# Substitutions in a minibinder against a Rhodopirellula PD(D/E)XK endonuclease domain

The chosen site on this PD(D/E)XK endonuclease domain-containing protein from Rhodopirellula poses a mixed chemical problem. Its strands expose aliphatic and aromatic side chains, while the adjoining loops present hydroxyls, charges and backbone groups. A binder must cover the greasy surface without stranding the polar groups around it.

Target sequence: MKPNKQITGNVGMYYACFQLSKLGLNVLPTSRNARGADIIVYNEEQTKFSTVQVKAMTKLTNISLGKSTDLVQCDWWVVVMNVYEQPFAHVLTRSEVIDSAKLYSDCHWAQGKALATSHTLNAWERISECLVT

Starting design, an 83-residue helical minibinder: SRIILELARLYKLARNAKTDEERVKYGKQLIKFVKENIKKATLKELEYMYAFAENMAMLMADEKTKKELEELVKEVDEQQKKQ

Predicted starting complex, target first:
């Protein structure tokens, strides 16, 4: 079974929201993939906020960042893998995404192989630890 | 940001409201607050306006207020495009 890419993206979104909500965080999903964050997440005290970009895929690939790494604006990227089986995620900082990038023909590509490490695997606490007061 | 804090405050009040009348009250307050601040908002603040307005609309049983919030989301989107 291979649903369209929109449905695949929805699975990744719901998975990320589920995992973040389990940590006791306020989770505010949005419908804006291209111009802003997919998720705003913030602590219970409403004093610390982070933005999250979600990418969902079945197979690890390099991810286009566009013409400039300045376009990478979210505090975090969450890459959700294996979305129709047992999903898992790599939780990445903005700087890790940018630092992984290689330039090919005026497009920067975040290198999935460099990002998918044991340090980032299912590391949801990286996000919650930055939101502790 | 004072803008982000106020958006979150109004959303929390709406989430915790016990009646539809209270939810509508906070929805309308969010609409007013966004309209008053949209032109001076940074791109980051516009992202938060979008997210909170969209999620506020999802709390509304009142269709008139829900539709007003959905129109506000479009207005915020248009402002982001201008920047």
């Amino acid at each position: 079974m291979k649903p369209n890419k929109q449905i695949t993206g929805n699975v990744g979104m719901y998975y990320a929201c589920f995992q973040l909500s389990k940590l006791g965080l306020n989770v505010l999903p949005t419908s804006r993939n291209a111009r802003g964050a997919d998720i705003i997440v913030y602590n219970e005290e409403q004093t610390k906020f982070s933005t999250v970009q979600v990418k969902a895929m079945t197979k690890l690939t390099n991810i286009s960042l566009g013409k400039s790494t300045d376009l990478v604006q979210c505090d975090w990227w969450v890459v959700v893998m294996n979305v129709y089986e047992q999903p898992f995620a790599h939780v990445l900082t903005r700087s890790e995404v940018i630092d992984s990038a290689k330039l090919y023909s005026d497009c920067h590509w975040a290198q999935g192989k460099a990002l998918a490490t044991s340090h980032t695997l299912n590391a949801w606490e990286r996000i919650s630890e930055c939101l502790v007061t | 940001s004072r803008i982000i804090l106020e958006l979150a405050r109004l959303y929390k009040l709406a989430r915790n409201a016990k009646t539809d009348e209270e939810r509508v009250k906070y929805g309308k307050q969010l609409i007013k607050f966004v309209k008053e601040n949209i032109k001076k908002a940074t791109l980051k603040e516009l992202e938060y306006m979008y997210a909170f307005a969209e999620n506020m609309a999802m709390l509304m049983a009142d269709e008139k207020t829900k539709k007003e919030l959905e129109e506000l989301v479009k207005e915020v989107d248009e402002q982001q495009k201008k920047q």

No affinities were measured; all structures and binding outcomes here are computed predictions.

Initially, binder helix 1 lay against target L28, Q46 and F49. Helix 3 crossed the strands and reached the loop around target S31, and helix 4 met target R32 and R35. Below, residues belong to the binder unless marked as the target's.

## E54→R + Q80→K

The binder bearing E54→R + Q80→K was predicted to engage the target far less tightly than the starting design. E54, in helix 3, had hydrogen-bonded to the side chain and backbone of target S31, and Q80, in helix 4, to target R32. No reliable pose emerged. Both substitutions brought positive charge toward an arginine-bearing loop, a plausible source of the loss.

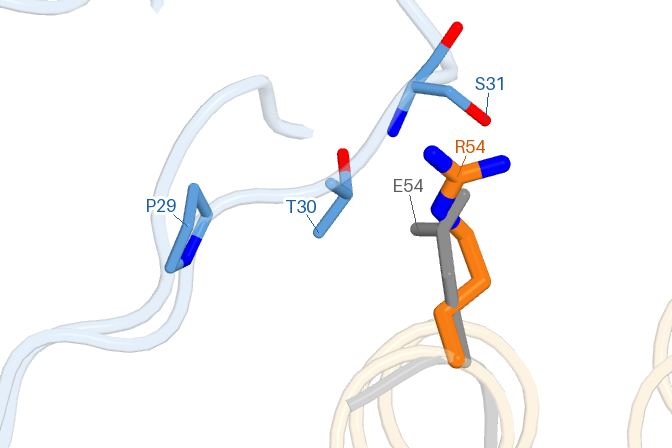
E54→R overlaid on the earlier pose near target P29, T30 and S31, with the old side chain gray, the new orange and target residues blue. In every panel, a dashed line is a polar contact in that particular model; the text goes by what most predictions agree on, which may be fewer bonds.

## E47→V + F52→W + E54→I

Set against the starting design, the E47→V + F52→W + E54→I variant had greatly inferior predicted binding. In helix 3, E47 had rested on target G36, and F52 on target L28 and Y42. The complex could not be modelled with confidence. Isoleucine cannot reproduce the side-chain hydrogen bonds of E54, and tryptophan may have been too bulky.

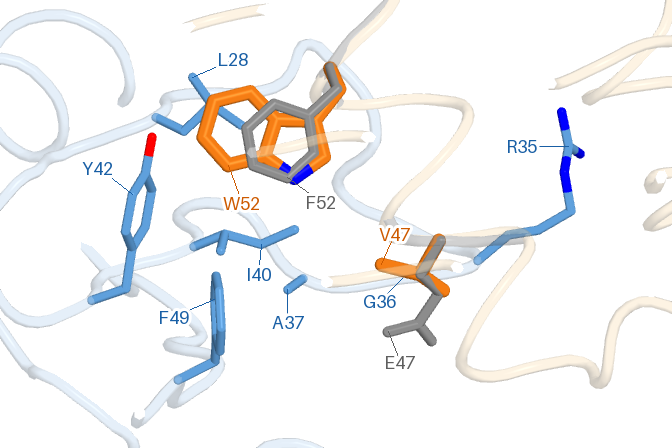
E47→V and F52→W overlaid on the earlier pose near target L28, G36 and Y42.

## R9→A + E47→K + E54→F

For predicted binding, R9→A + E47→K + E54→F was strongly detrimental. R9, in helix 1, had only grazed target Q46, so the removal of both glutamates facing the target's basic loop seemed the likelier cause. The variant's placement remained uncertain.

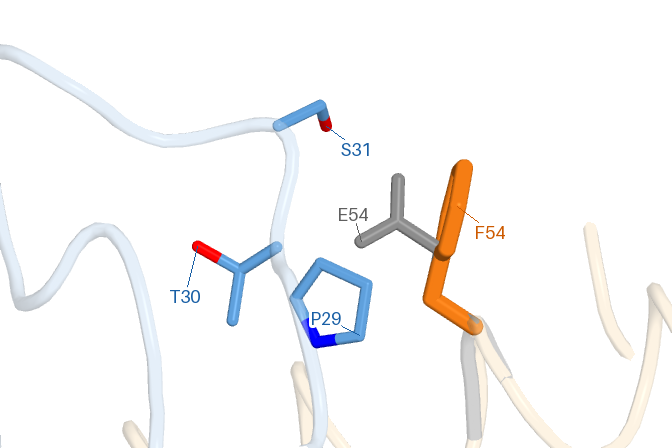
E54→F overlaid on the earlier pose beside target P29, T30 and S31.

## A8→L + N55→R

The A8→L + N55→R variant was predicted to be far looser than the starting design and lacked a dependable pose. A8, in helix 1, had sat against target F49 with a backbone hydrogen bond to target Q46. N55, in helix 3, had touched target L28 and bonded to the target P29 backbone. Either larger replacement could have obstructed this close approach.

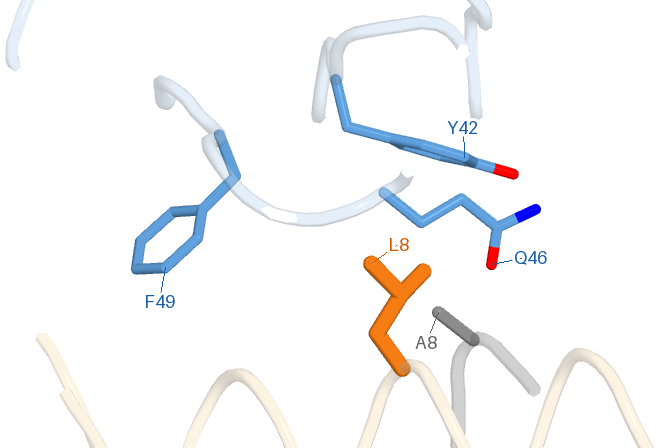
A8→L beside target Y42, Q46 and F49.

## I4→V + E47→V + A51→R + K81→L

Relative to the starting design, I4→V + E47→V + A51→R + K81→L strongly disfavored the computed complex, leaving no credible pose. I4 had contacted target F49, and K81 had lain near the like charge of target R35. A51 had faced target L28 and I40, a nonpolar patch that would probably accommodate arginine poorly, although the loss of E47 may also have contributed.

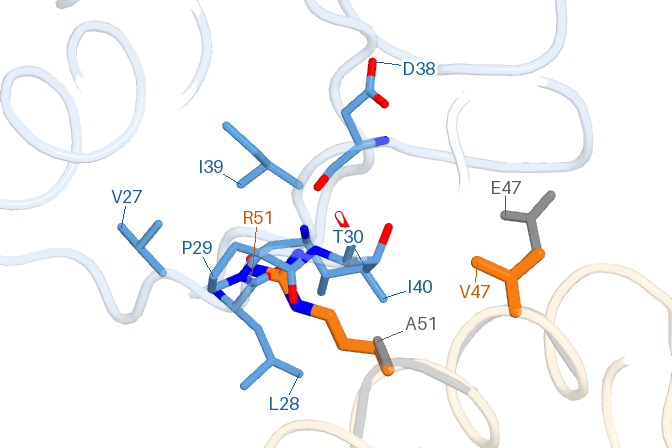
A51→R and E47→V overlaid on the earlier pose near target L28, T30 and I40.

## R15→T + F52→H

With R15→T + F52→H, predicted binding went down sharply, and no pose was well supported. R15, in helix 1, had scarcely reached target N26. The more likely liability was exchanging the phenyl ring on target L28 and Y42 for a smaller, polar imidazole.

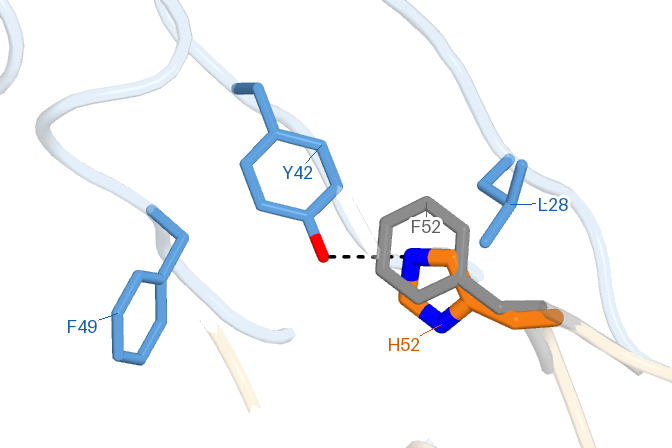
F52→H beside target L28, Y42 and F49.

## Y50→F + D77→S

The binder bearing Y50→F + D77→S was predicted to engage the target about as tightly as the starting design. Position 50, in helix 3, lost its hydrogen bond to target S31 but kept its ring against target R32. Serine at 77, in helix 4, gave up salt bridges to target R32 and R35. These polar contacts appeared dispensable here, perhaps because water could replace them. The starting design was retained.

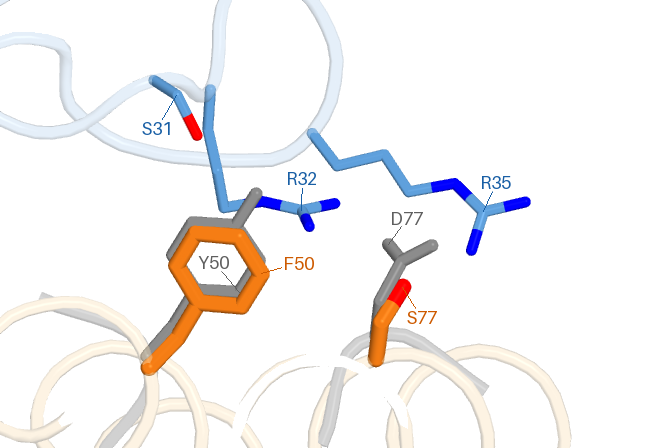
Y50→F and D77→S near target S31, R32 and R35.

## L5→R + A51→V

Set against the starting design, the L5→R + A51→V variant showed superior predicted binding and became the best design so far. R5, in helix 1, still lay on target F49, as arginine's long aliphatic stem permits. V51 kept the contacts with target L28 and I40 and may have filled the space better than alanine. Elsewhere, K44 gained a salt bridge to target D75, Y48 bonded to the target S50 backbone, and F52 reached target I40. Neither substitution could be credited alone.

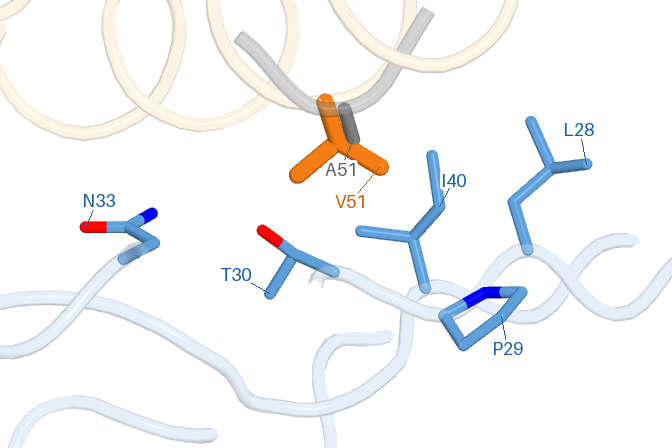
A51→V near target L28, P29 and I40.

## R9→M + E47→R + V51→L + E54→D

R9→M + E47→R + V51→L + E54→D was strongly detrimental to predicted binding, and the pose shifted. M9 made no lasting contact. R47 abandoned target G36 and A37, L51 kept target I40 but lost target L28, and D54 lost the hydrogen bonds to target T30 and S31. Aspartate may have been too short, although the displacement obscured individual effects.

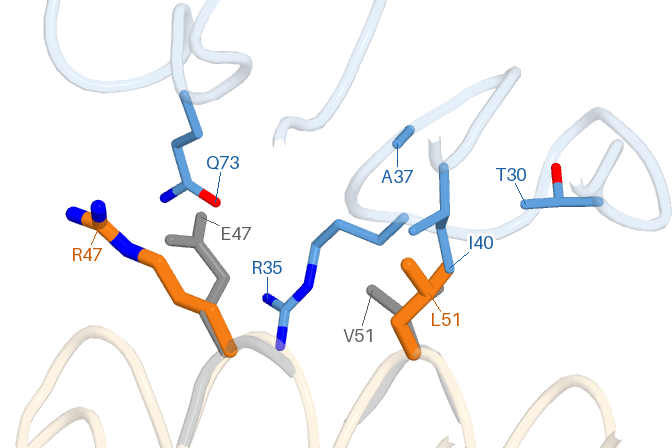
E47→R and V51→L near target A37, I40 and Q73, with the old binder overlaid on the new pose.

## Y11→L + Y50→F

The Y11→L + Y50→F variant was expected to be looser than the best design so far. L11, in helix 1, still met target L28, and F50 still met target R32. However, Y48 lost its bond to the target S50 backbone, and F52 lost target I40. The earlier tolerance of Y50→F pointed tentatively to position 11, where leucine offers less surface than tyrosine.

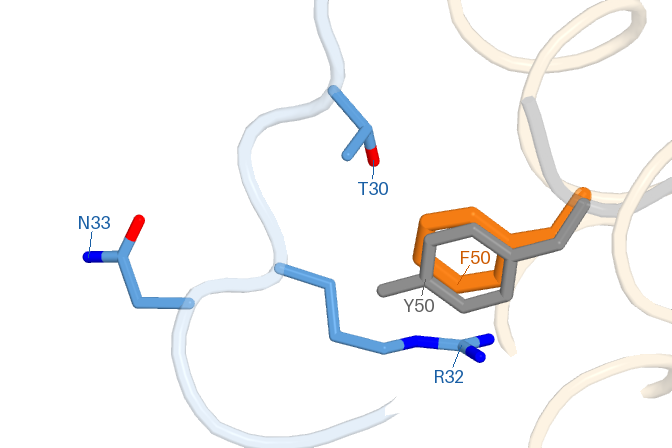
Y50→F beside target T30, R32 and N33.

## Y48→F + F52→M

Relative to the best design so far, Y48→F + F52→M strongly disfavored complex formation in the prediction. Y48, in helix 3, had covered target I40, F49 and T51, but in the shifted pose F48 retained only target F49. M52 kept target L28 while losing target I40 and Y42, and R5 and A8 slipped off target F49. Flexible methionine may have supported this arrangement less well than a flat ring.

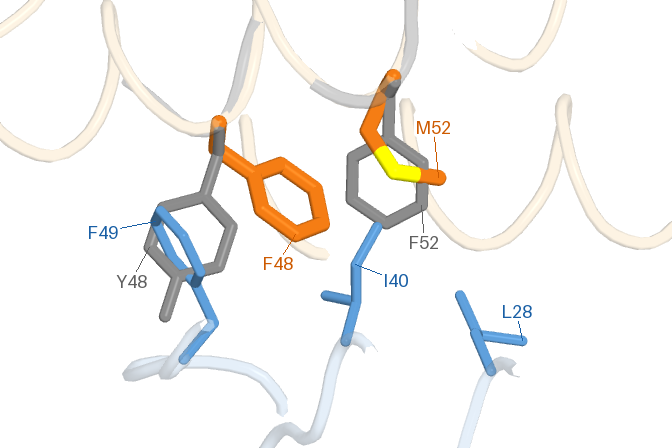
Y48→F and F52→M near target L28, I40 and F49, with the old binder overlaid on the new pose.

## R15→K + N55→H + E68→L

With R15→K + N55→H + E68→L, predicted binding went up, and all three were carried forward. H55, like asparagine, touched target L28 and hydrogen-bonded to the target P29 backbone. Position 15 and position 68, in helix 4, had no persistent target contact before or after. The contacts did not explain the gain.

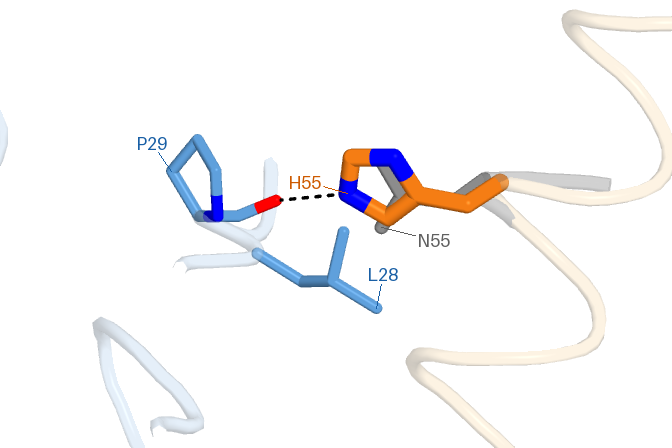
N55→H beside target L28 and P29.

## E47→H + Q80→M

The binder bearing E47→H + Q80→M was predicted to engage the target far less tightly than the best design so far. E47 had by then formed a salt bridge to target R32 and a hydrogen bond to the target A37 backbone. H47 exchanged these for contacts including target R35, T51 and Q73, while M80 lay on target R35 instead of bonding to target R32. The pose moved, and I4 and R5 left target F49. The new contacts apparently could not offset those lost.

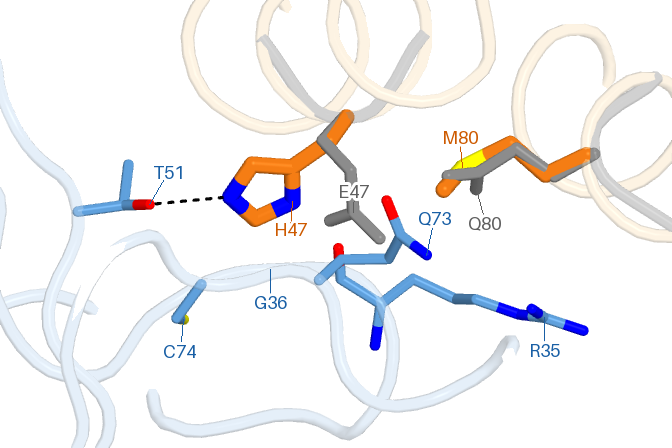
E47→H and Q80→M near target R35, T51 and Q73, with the old binder overlaid on the new pose.

## R5→F + A8→V + K44→F + E54→Q

Set against the best design so far, the R5→F + A8→V + K44→F + E54→Q variant had greatly inferior predicted binding and no trustworthy pose. The substitutions added branching or ring bulk beside target F49, removed the helix 3 lysine paired with target D75, and neutralized the glutamate at target T30 and S31. Any of these could have mattered.

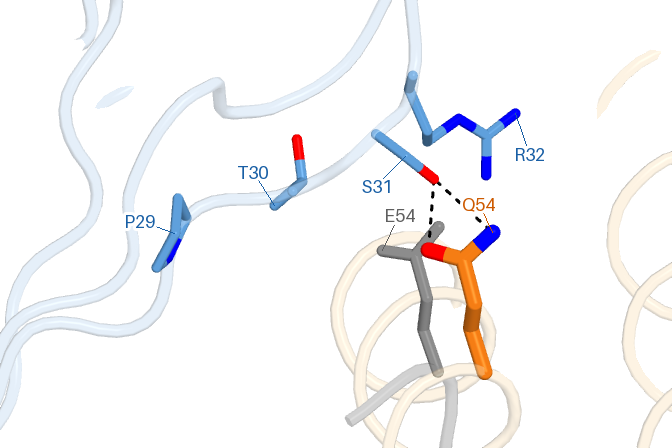
E54→Q near target T30, S31 and R32.

## I4→L + E47→A + Y48→L + D77→P

For modelled binding, I4→L + E47→A + Y48→L + D77→P was strongly detrimental. L4 spread across target Y42 and Q46 through F49, but A47 lost the loop contacts and L48 kept only target F49. P77 lost the salt bridge to target R35 and may have distorted helix 4. Wider contact at position 4 apparently did not compensate.

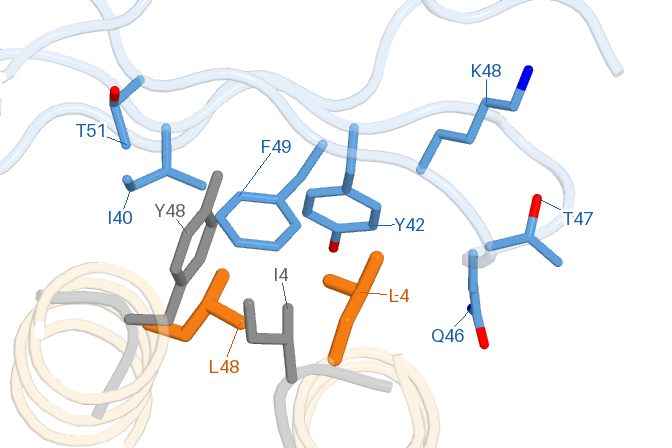
I4→L and Y48→L near target I40, Y42, F49 and T51.

## V51→A + H55→N + K81→E

The V51→A + H55→N + K81→E variant was predicted to be looser than the best design so far. E81, in helix 4, turned a like-charge approach to target R35 into a salt bridge, and N55 preserved the histidine's contacts. However, A51 lost target L28, and E47 disengaged from target R32, G36 and A37. The result was consistent with a benefit from V51 or H55, without separating them.

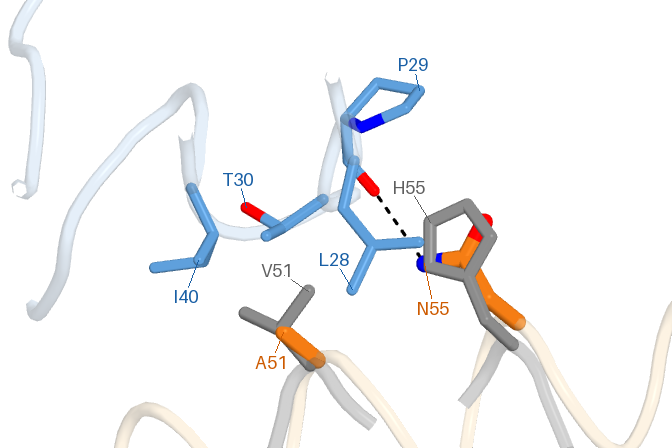
V51→A and H55→N near target L28, P29 and I40.

## A8→K + E47→D + F52→Q

Relative to the best design so far, A8→K + E47→D + F52→Q strongly disfavored the predicted complex, whose geometry was unresolved. Lysine may have crowded target Q46 and F49, and aspartate may have fallen short of target R32 and A37. Glutamine replaced the ring covering target L28, I40 and Y42 with a polar amide.

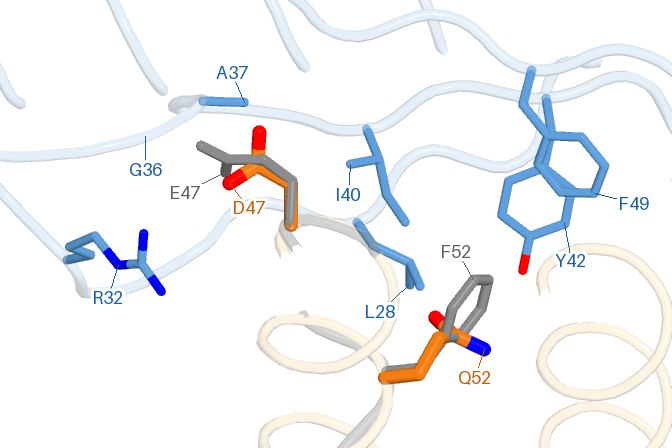
E47→D and F52→Q overlaid on the earlier pose near target L28, R32, A37 and I40.

## I4→L + K12→R + Q29→E + Y48→F

With I4→L + K12→R + Q29→E + Y48→F, predicted binding went up, and the variant became the best design so far. L4 stayed on target F49. R12, in helix 1, added hydrogen bonds to target Q46 and the target E44 backbone, as suits a guanidinium group. Position 29, in helix 2, remained out of steady contact.

F48 lost the hydrogen bond to target S50 but lay across target I40, F49, S50 and T51. A8 also reached target Y42, and K44 bonded to the target F49 backbone. No substitution was isolated, but the hydroxyl at 48 appeared unnecessary, which cast suspicion on F52→M in the earlier pairing.

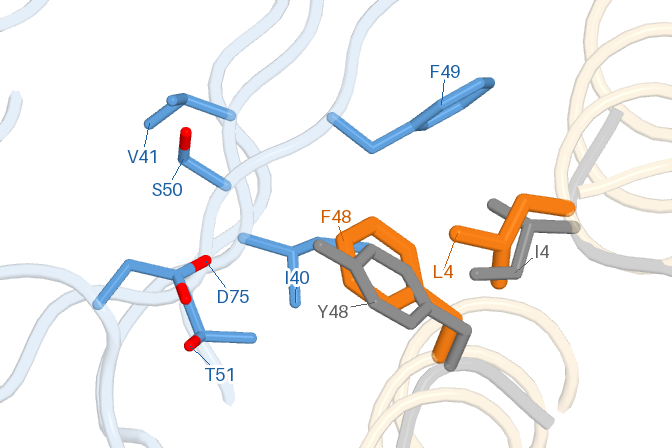
Y48→F and I4→L near target I40, F49, S50 and T51.

## R5→G + K44→L + F48→I

The binder bearing R5→G + K44→L + F48→I was predicted to engage the target far less tightly than the best design so far. G5 left target F49, and L44 lost both the salt bridge to target D75 and the bond to the target F49 backbone. I48 retained only target F49, and F52 lost target I40. Like leucine before it, isoleucine at 48 seemed unable to span the strands.

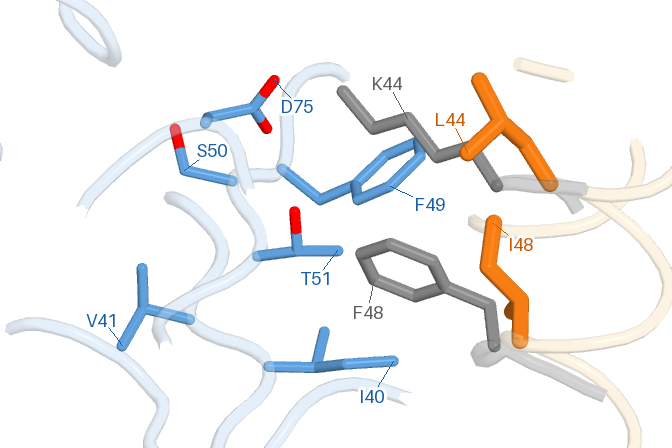
F48→I and K44→L near target I40, F49, T51 and D75.

## The final design and what the target favors

The best design overall carried I4→L + L5→R + K12→R + R15→K + Q29→E + Y48→F + A51→V + N55→H + E68→L. It was predicted to bind far better than the starting design, with a confidently modelled interface.

Final sequence: SRILRELARLYRLAKNAKTDEERVKYGKELIKFVKENIKKATLKELEFMYVFAEHMAMLMADEKTKKLLEELVKEVDEQQKKQ

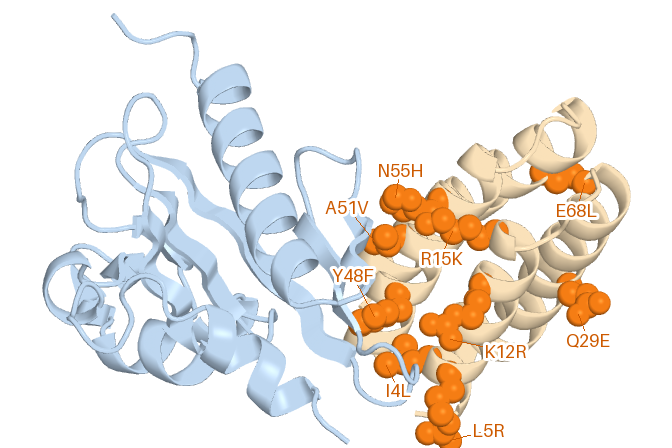
The final complex, with the target pale blue, the binder pale orange and side chains differing from the start as orange spheres.

Because substitutions came in groups, the preferences at single positions remain inferences. The predictions favored a nonpolar center on helix 3: phenylalanine or tyrosine at 48, valine at 51 and phenylalanine at 52, together covering target L28, I40, Y42, F49 and T51. On helix 1, they favored a small A8, side chains at 4 and 5 able to rest on target F49, tyrosine at 11 against target L28, and arginine at 12 toward target E44 and Q46.

Around this center, the predictions favored glutamate at 47 for target R32 and A37, glutamate at 54 for target T30 and S31, and lysine at 44 for target D75. Histidine or asparagine at 55 supplied a hydrogen bond to the target P29 backbone. The Y50 hydroxyl and D77 salt bridges seemed less important, at least in the starting design.

Every variant that replaced E47, F52 or E54 had much poorer predicted binding, even when aspartate preserved the charge. The predictions also argued against enlarging position 8, placing aliphatic residues at 48, or putting leucine or arginine at 51.